Working through a binder for an acidic, two-part site on a DUF86 protein

The target is a DUF86 domain-containing protein from Bacillaceae, and the binder is an 80-residue minibinder. The site poses a mixed chemical problem. One part is greasy and exposed: the target's Met1, Tyr2 and Ile67. The other is crowded with acids (the target's Glu79, Asp83, Glu84, Asp89 and Glu142), with Arg69 and Arg85 set among them. A binder has to cover the first and balance the charge of the second. Nothing here was measured in a lab: structures and binding outcomes alike are computed predictions.

Target sequence: MYNVNRKKIEEILNNLKQVLEIVRPILNYSQEQFIEDKFATLALERAMHISVESIVDVGNYLIDGFIMRDPGSYVDIIEILNDERVIPDEEAIKLKQLVEFRKNLVHDYTRLNYNYLFQLFKEMYNAISNFEKYVYEYLRKELG
Starting binder: PPFSFRRRSSGRSGQYAANGQYYNPYRELRLFVFANANLSPADLEREGRAFAEQFRPYMSDEDFRDLLRKLQKLLRLVQQ

Folding the sequences together gives this model.
């Protein structure tokens, strides 16, 4: 029997869902409106950072619980999830791009490219939102 | 140099090619161990190692040692 921390995974995914709902209205902004609204820019920066960390953390719980291969990088976590068929190819492509942005959120926050952040958010929103579905489908299939 | 499995500082695909097909040895080993979890601990370890050996020609020595470490984790998990 697998030792998967399902409660922690559910906690992370529930928080991610709430964060995405808070920033969902930003999808309807123009790029100019977004850049000029400093509350929106800070909120989206935080939400995208939470999104990356949530996906990485859930990925690590799955890797550890199902005894998958060890990741060599944050982007490799997404590759492992795709190799194990947790997420489909199209999802993996998007989430790798998102996770590549992690270093900017963590290390280059004083000069973050907010135009790119907004573009990335619009491009990635559905992939981030759908991650929960793929994780629960995997858990049901492998545990259920 | 191969970079992912020794130091976790960089990534490497877990897929290996044989006979025109791609395999995930970690997933295959995991499925094998669980399918045979009713074997004695000694029998499961022996059969698990034999199963893992099928992947040795397609893996670096470092990757194969890591696969065997994962076998030990799997054995402990099913023997609880």
């Amino acid at each position: 029997m697998y030792n998967v921390n399902r409660k922690k995974i559910e906690e992370i995914l529930n928080n991610l869902k709430q964060v995405l709902e808070i920033v969902r209205p930003i999808l309807n902004y123009s790029q100019e409106q977004f850049i000029e609204d400093k509350f929106a820019t800070l909120a989206l920066e935080r939400a995208m950072h939470i999104s990356v960390e949530s996906i990485v953390d859930v990925g690590n719980y799955l890797i550890d619980g199902f005894i998958m291969r060890d990741p060599g990088s944050y982007v490799d976590i997404i590759e492992i999830l795709n190799d194990e068929r947790v997420i489909p190819d199209e999802e993996a492509i998007k989430l790798k791009q998102l996770v590549e942005f992690r270093k900017n959120l963590v290390h280059d926050y004083t000069r973050l490219n907010y135009n790119y952040l907004f573009q990335l958010f619009k491009e990635m929103y559905n992939a981030i939102s759908n991650f929960e579905k793929y994780v629960y489908e995997y858990l049901r299939k492998e545990l259920g | 140099p191969p970079f992912s499995f020794r130091r976790r500082s960089s990534g490497r695909s877990g897929q290996y090619a044989a006979n025109g097909q791609y395999y995930n040895p970690y997933r295959e080993l995991r499925l094998f161990v669980f399918a045979n979890a009713n074997l004695s601990p000694a029998d499961l370890e022996r059969e698990g190692r034999a199963f893992a050996e099928q992947f040795r020609p397609y893996m670096s020595d470092e990757d194969f040692r890591d696969l065997l470490r994962k076998l030990q984790k799997l054995l402990r998990l099913v023997q609880q």

In the starting model, binder helix 1 brings Arg30 to the target's Tyr2, Phe66 and Glu84, and Phe34 to Tyr2. Binder helix 3 lays Lys70, Lys73, Leu74 and Leu77 against the target's Ile67. The binder's loops and strands face the acidic helix. Each step below mutates the working design, which changes only when a step is carried forward.

1. This step is Leu77Tyr, on binder helix 3. Leu77 packs against the target's Met1, Tyr2 and Ile67. The verdict on Leu77Tyr is reduced predicted binding, so the working design stays. Tyr77 meets Tyr2, Asn3 and Ile67 but loses Met1, and the pose shifts. Swapping a purely greasy side chain for a bulkier, partly polar one probably disturbs the packing here.

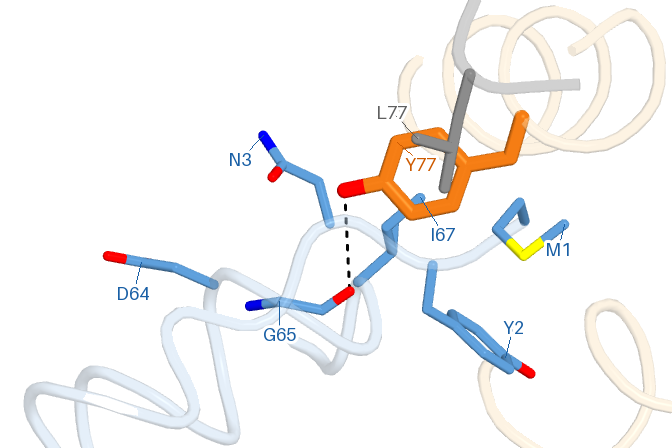
Close-up of Leu77Tyr near the target's Met1, Tyr2, Asn3 and Ile67, with the old side chain in gray, the new one in orange and the target's residues in blue. In every panel, a dashed line is a polar contact in that particular model; the text counts only contacts that most of the models share.

2. The mutations are Phe5Leu + Arg12Leu + Lys73Leu + Leu74Phe. Phe5 has no steady target contact, Arg12 hydrogen-bonds to the target's Arg69 through its backbone, and Lys73 and Leu74 pack on Ile67. Under this set, the interface is predicted to become much weaker, and it is dropped. Leu12 keeps the backbone bond, and Leu73 and Phe74 still pack on Ile67, but the binder's Gln15 and Asn24 lose Asp83 and Glu84. Removing two positive charges beside an acidic surface is a plausible cause.

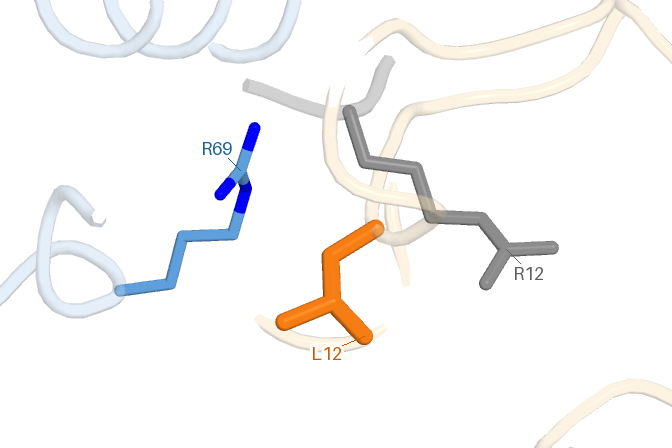
Close-up of Arg12Leu with the target's Arg69, the old binder laid onto the new pose.

3. Next is Lys70Asn, on helix 3. Lys70 packs on the target's Ile67 and forms a salt bridge with Asp70. The predicted outcome for Lys70Asn, with the working design as the point of comparison, is a wash, so it is not carried forward. Asn70 gives up the salt bridge but hydrogen-bonds to the backbone of Ile67 and Met68, while the binder's Arg27 gains salt bridges with Glu84 and Glu142. Those polar gains may offset the lost charge pair.

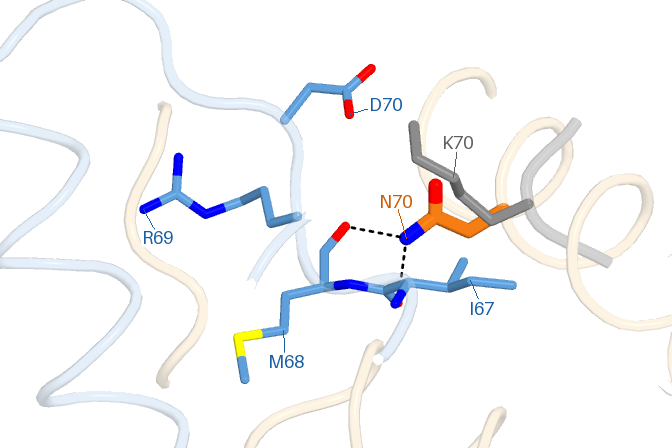
Close-up of Lys70Asn with the target's Ile67, Met68, Arg69 and Asp70.

4. Here the set is Phe5Asp + Arg27Gln + Lys70Trp + Leu77Thr. Phe5 still touches nothing steadily; Arg27 packs on the target's Glu84, near Arg85; Lys70 and Leu77 hold the contacts already described. Relative to the working design, this set is predicted to make the interaction much weaker, and it is rejected. The model finds no reliable pose, so no new contacts can be read. The set removes two positive charges and adds a negative one, a poor match for an acidic site.

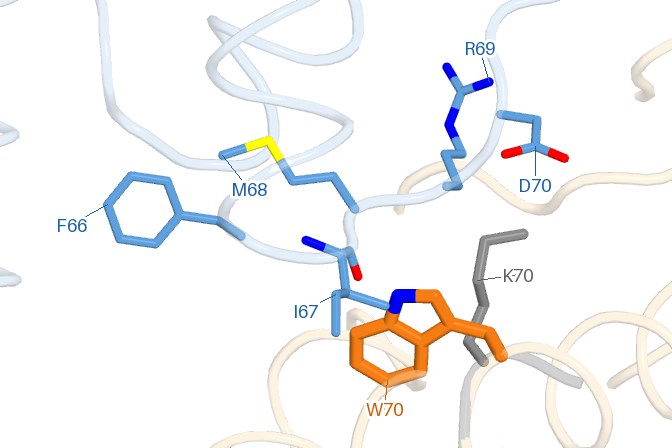
Close-up of Lys70Trp near the target's Phe66, Ile67, Met68, Arg69 and Asp70, the variant laid onto the earlier design's pose.

5. Lys70Arg comes alone, at the residue that pairs with the target's Asp70. The verdict on Lys70Arg is strongly reduced predicted binding, and Lys70 stays. Arg70 still packs on Ile67 but has no salt bridge with Asp70, even though its charge is the same. Losing that pair may contribute, but Asn70 lost it too at no predicted cost, and other binder residues gain hydrogen bonds here. The contacts don't explain the size of the drop.

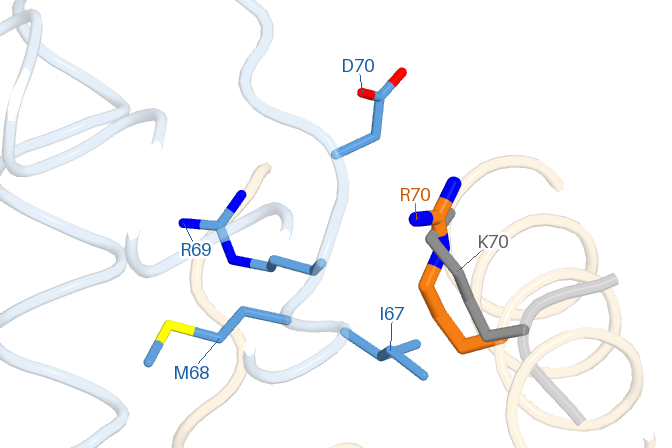
Close-up of Lys70Arg with the target's Ile67, Met68, Arg69 and Asp70.

6. This step combines Ser4Arg + Ser13Arg + Gln15Phe + Leu77Tyr. Ser4 has no steady contact, Ser13 only grazes the target's Arg69, Glu79 and Asp83, Gln15 packs on Asp83, and Leu77 covers Met1, Tyr2 and Ile67. Under these four, the interface is predicted to become much weaker, so they are dropped. Arg13 sits against Arg69, Phe15 touches nothing steadily, and Tyr77 keeps only Ile67. Like charges at Arg69 are one likely penalty.

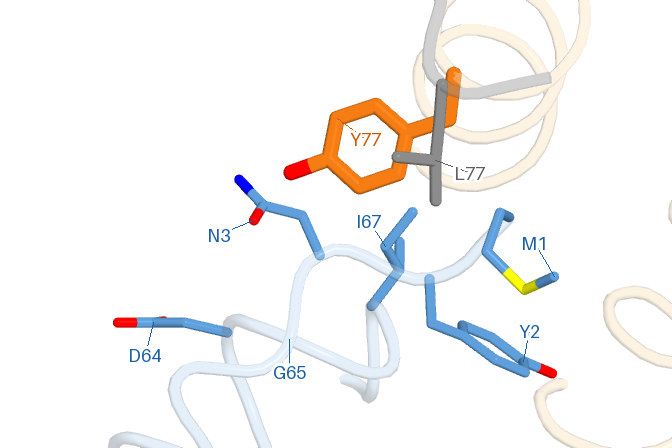
Close-up of Leu77Tyr with the target's Met1, Tyr2, Asn3 and Ile67.

7. The mutations are Arg27Val + Arg30Tyr + Phe34His + Leu74Phe. Arg30 is the busiest of them: it packs on and hydrogen-bonds to the target's Tyr2, hydrogen-bonds to the backbone of Phe66 and forms a salt bridge with Glu84. Arg27 packs on Glu84, Phe34 on Tyr2 and Leu74 on Ile67. The predicted outcome, against the working design, is a large loss, and nothing is kept. No trustworthy pose emerges. Stripping two arginines from beside Glu84 likely hurts, though the four changes can't be separated.

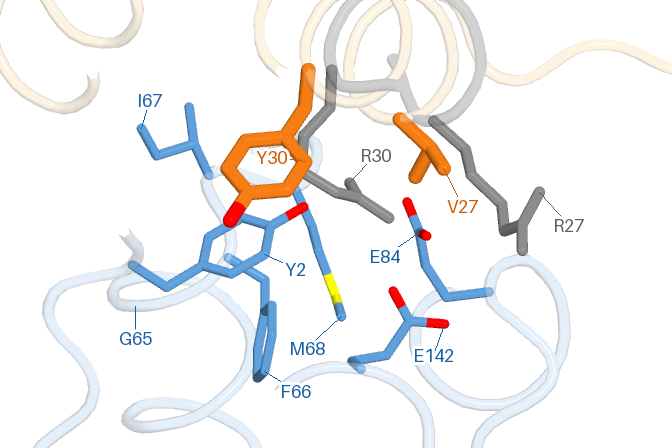
Close-up of Arg30Tyr and Arg27Val near the target's Tyr2, Phe66, Ile67, Glu84 and Glu142, the variant laid onto the earlier design's pose.

8. Now Arg30Asp + Phe34Val + Lys70Tyr + Lys73Arg. These replace Arg30 and Phe34 on helix 1, and Lys70 and Lys73, which both pack on the target's Ile67 from helix 3. Relative to the working design, the set is predicted to make the interaction much weaker, and it is discarded. Again the model settles on no dependable pose. Asp30 would put a negative charge where Arg30 had paired with Glu84, a probable source of repulsion.

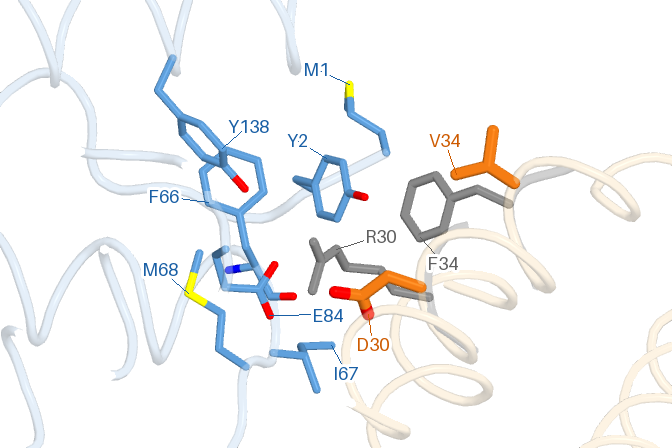
Close-up of Arg30Asp and Phe34Val near the target's Met1, Tyr2, Phe66, Ile67 and Glu84, the variant laid onto the earlier design's pose.

9. Gln15Met is a single change on binder strand 1, where Gln15 packs on the target's Asp83. The verdict on Gln15Met is improved predicted binding, and it joins the working design. Met15 itself has no steady target contact. Instead, its neighbors do more: Ser13 hydrogen-bonds to Asp83, Tyr16 to Arg85 and Tyr22 to the backbone of Asp83, while Asn24 loses its bond to Glu84. The benefit is probably indirect.

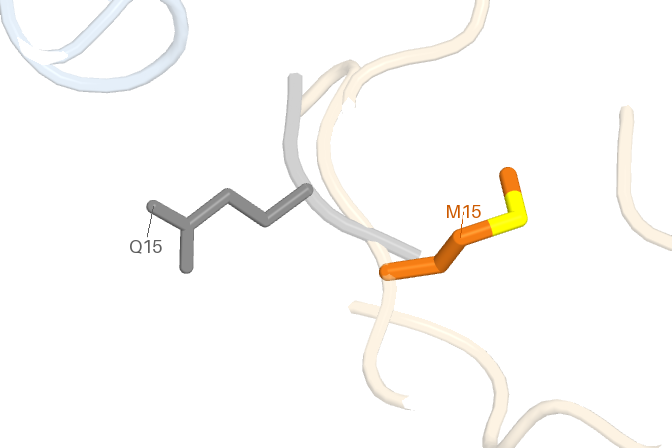
Close-up of Gln15Met, the old binder laid onto the new pose, with no target residue near enough to be drawn.

10. On that new base come Asn24Asp + Tyr26Asn + Phe34Tyr + Asp66Thr. Asn24 hydrogen-bonds to the backbone of the target's Asp83, Tyr26 packs on Arg69, Phe34 packs on Met1 and Tyr2, and Asp66 lies uncomfortably close to Asp70. Under this set, the interface is predicted to become much weaker, so it is not adopted. Asp24 gains a salt bridge with Arg69 but crowds Asp83 and Glu84, and the new bonds from Ser13, Tyr16 and Tyr22 vanish. Acid-acid repulsion may be part of it.

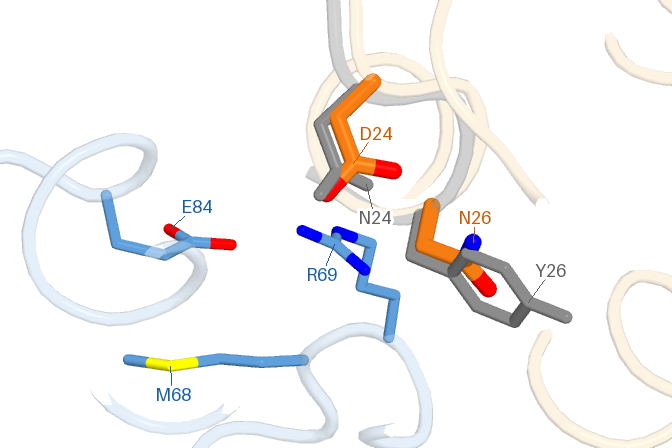
Close-up of Asn24Asp and Tyr26Asn with the target's Met68, Arg69 and Glu84, the old binder laid onto the new pose.

11. The next set is Phe34Glu + Asp66Ala + Leu74Gln + Leu77Glu. Phe34 packs on the target's Met1 and Tyr2, Asp66 sits near Asp70, Leu74 packs on Ile67, and Leu77 now makes only light contact. The predicted outcome, compared with the working design, is a large loss, and the set is refused. Glu34 hydrogen-bonds to Tyr2 but lies near Glu142, and Glu77 makes only glancing contact. Polar and acidic groups seem a poor trade for greasy ones here.

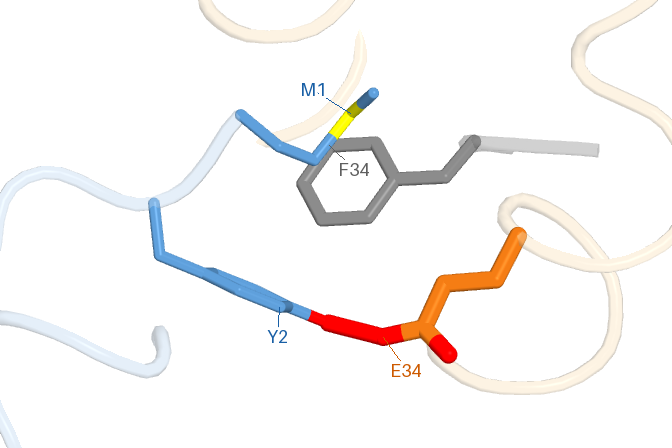
Close-up of Phe34Glu with the target's Met1 and Tyr2.

12. This step is Tyr16Glu + Tyr22Trp + Tyr26Glu + Arg27Pro. Tyr16 hydrogen-bonds to the target's Arg85; Tyr22 packs on Asp83 and Arg85 and bonds to the backbone of Asp83; Tyr26 packs on Arg69; Arg27 forms a salt bridge with Glu142. Relative to the working design, the set is predicted to make the interaction much weaker, and it goes no further. No reliable pose remains. Two added acids and a lost arginine probably suit this acidic face badly.

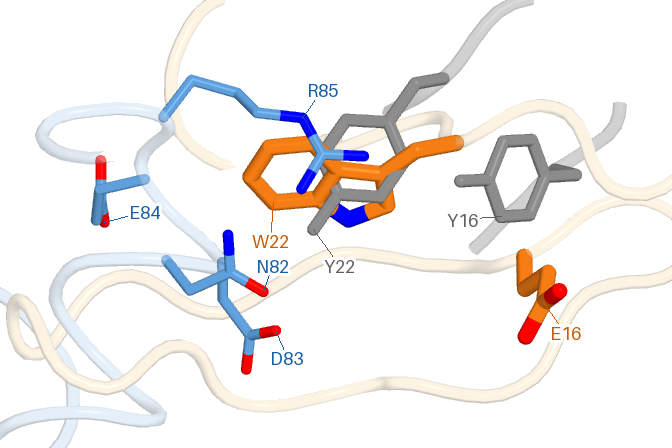
Close-up of Tyr22Trp and Tyr16Glu near the target's Asn82, Asp83, Glu84 and Arg85, the variant laid onto the earlier design's pose.

13. Here come Gly14Ala + Gln21Glu + Lys70Asn + Leu77Tyr. Gly14 grazes the target's Asp83, Gln21 touches nothing steadily, Lys70 pairs with Asp70, and Leu77 makes light contact. The verdict on the set is improved predicted binding, and all four are carried forward. Tyr77 now packs on Met1 and Ile67 and hydrogen-bonds to the backbone of Met1 and Asn3, while Lys73 takes over the salt bridge with Asp70. Tyrosine's mix of ring and hydroxyl plausibly helps, but the credit can't be divided.

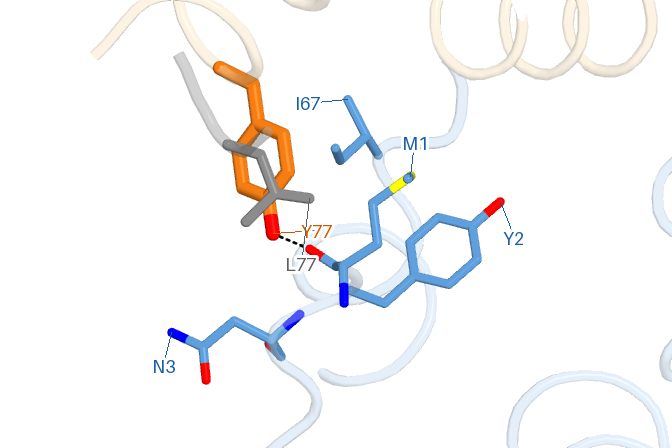
Close-up of Leu77Tyr with the target's Met1, Tyr2, Asn3 and Ile67.

14. The set is Arg8Ile + Tyr22Arg + Arg27Gln + Lys73Ala. Arg8 barely reaches the target's Asp83, Tyr22 packs on Arg85, Arg27 pairs with Glu142, and Lys73 packs on Ile67 and pairs with Asp70. Under these changes, the interface is predicted to become weaker, so the working design stands. Arg22 wins salt bridges with Glu79 and Asp83, but the pairs from Arg27 and Lys73 are gone, which may outweigh them.

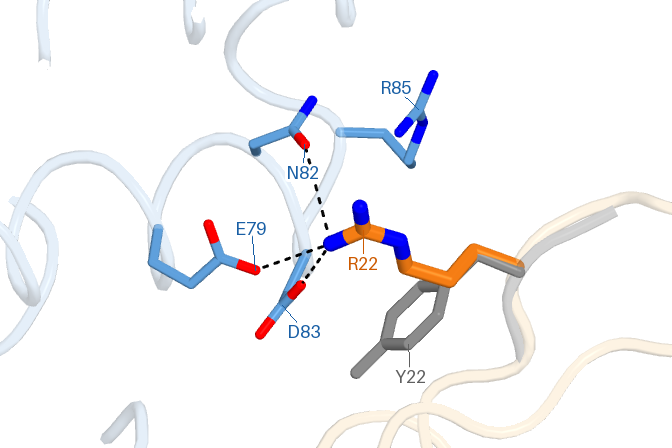
Close-up of Tyr22Arg with the target's Glu79, Asn82, Asp83 and Arg85.

15. Now Ser10Arg + Ala14Gly + Tyr22Glu + Tyr77Phe. Ser10 grazes the target's Glu79, Ala14 has no steady contact, Tyr22 packs on Arg85, and Tyr77 has its packing and backbone hydrogen bonds. The predicted outcome, against the working design, is a loss, and the set is left out. Arg10 pairs with Asp89 and Glu22 with Arg85, yet Phe77, lacking a hydroxyl, keeps only packing. That missing polar group may matter.

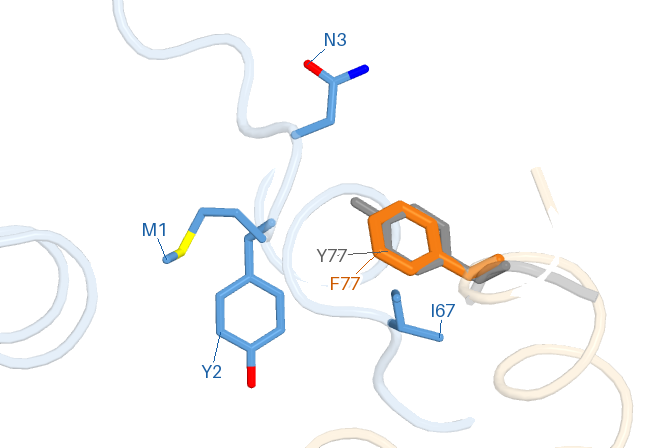
Close-up of Tyr77Phe with the target's Met1, Tyr2, Asn3 and Ile67.

16. Arg8His is a lone loop mutation at a residue that barely touches the target's Asp83. Relative to the working design, it is predicted to make the interaction neither stronger nor weaker, and Arg8 is retained. His8 just brushes Glu79, and Tyr77 loses its packing on Met1. A side chain with so little contact probably has little to give or lose.

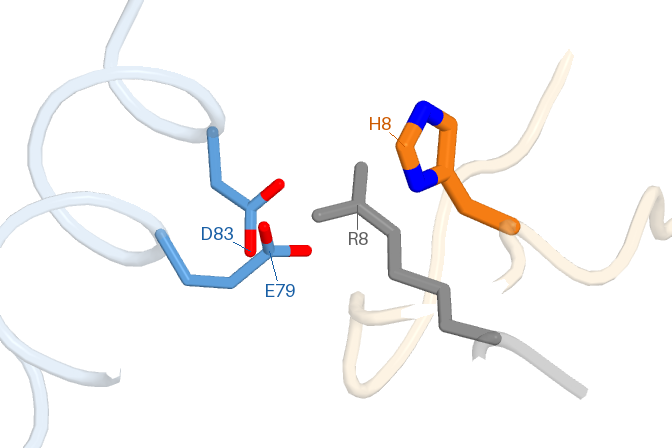
Close-up of Arg8His with the target's Glu79 and Asp83.

17. The mutations are Met15Phe + Ala17Gly + Asn19Asp + Ala50Arg, none at a residue with steady target contact. The verdict on the set is improved predicted binding, and it becomes the working design. None of the new side chains touches the target steadily either. What appears instead is binder Phe5 packing on the target's Pro71, Gly72 and Ser73. The effect therefore looks indirect, and the contacts don't show which mutation is responsible.

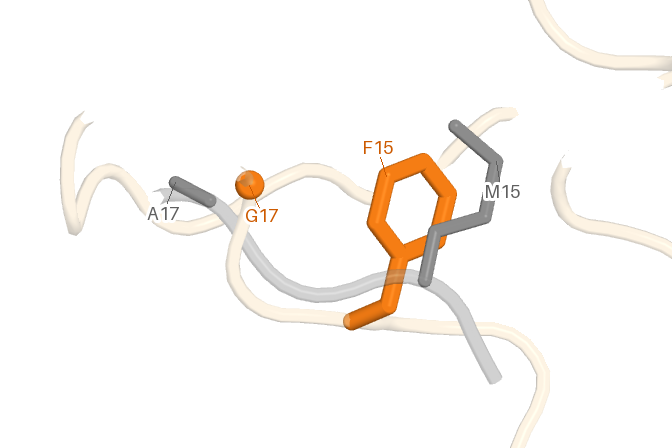
Close-up of Met15Phe and Ala17Gly, with no target residue near enough to be drawn.

That last working design is the best overall, predicted to bind far better than the start, with a confident modelled interface.

Final binder: PPFSFRRRSSGRSAFYGADGEYYNPYRELRLFVFANANLSPADLEREGRRFAEQFRPYMSDEDFRDLLRNLQKLLRYVQQ

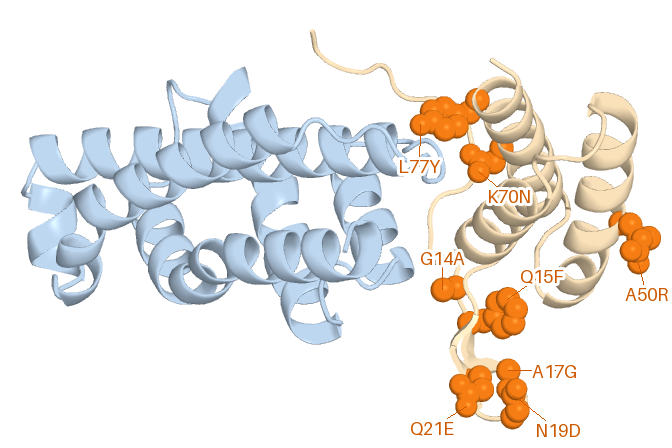
The whole final complex, target in pale blue and binder in pale orange, with the side chains that differ from the start as orange spheres.

What does this target want from a binder? Against the acids, the predictions favor arginine at binder positions 27 and 30, reaching the target's Glu84 and Glu142; every set that replaced either one lost, though always alongside other changes. Against Met1, Tyr2 and Ile67, they favor Phe34 and Leu74, with the same caveat. Position 77 depends on context: tyrosine lost alone in the starting design, but belonged to a winning set later, where it combined packing with backbone hydrogen bonds. Position 70 tolerates asparagine but not arginine, while Lys73 is worth keeping for Asp70. Tyr16, Tyr22 and Asn24 serve the Asp83 and Arg85 region, and Phe5 can cover Pro71 to Ser73. The predictions advise against new acids facing Asp83, Glu84 or Glu142, and against giving up arginines there. Finally, position 15 shows that a residue without target contact can still matter, probably through its neighbors.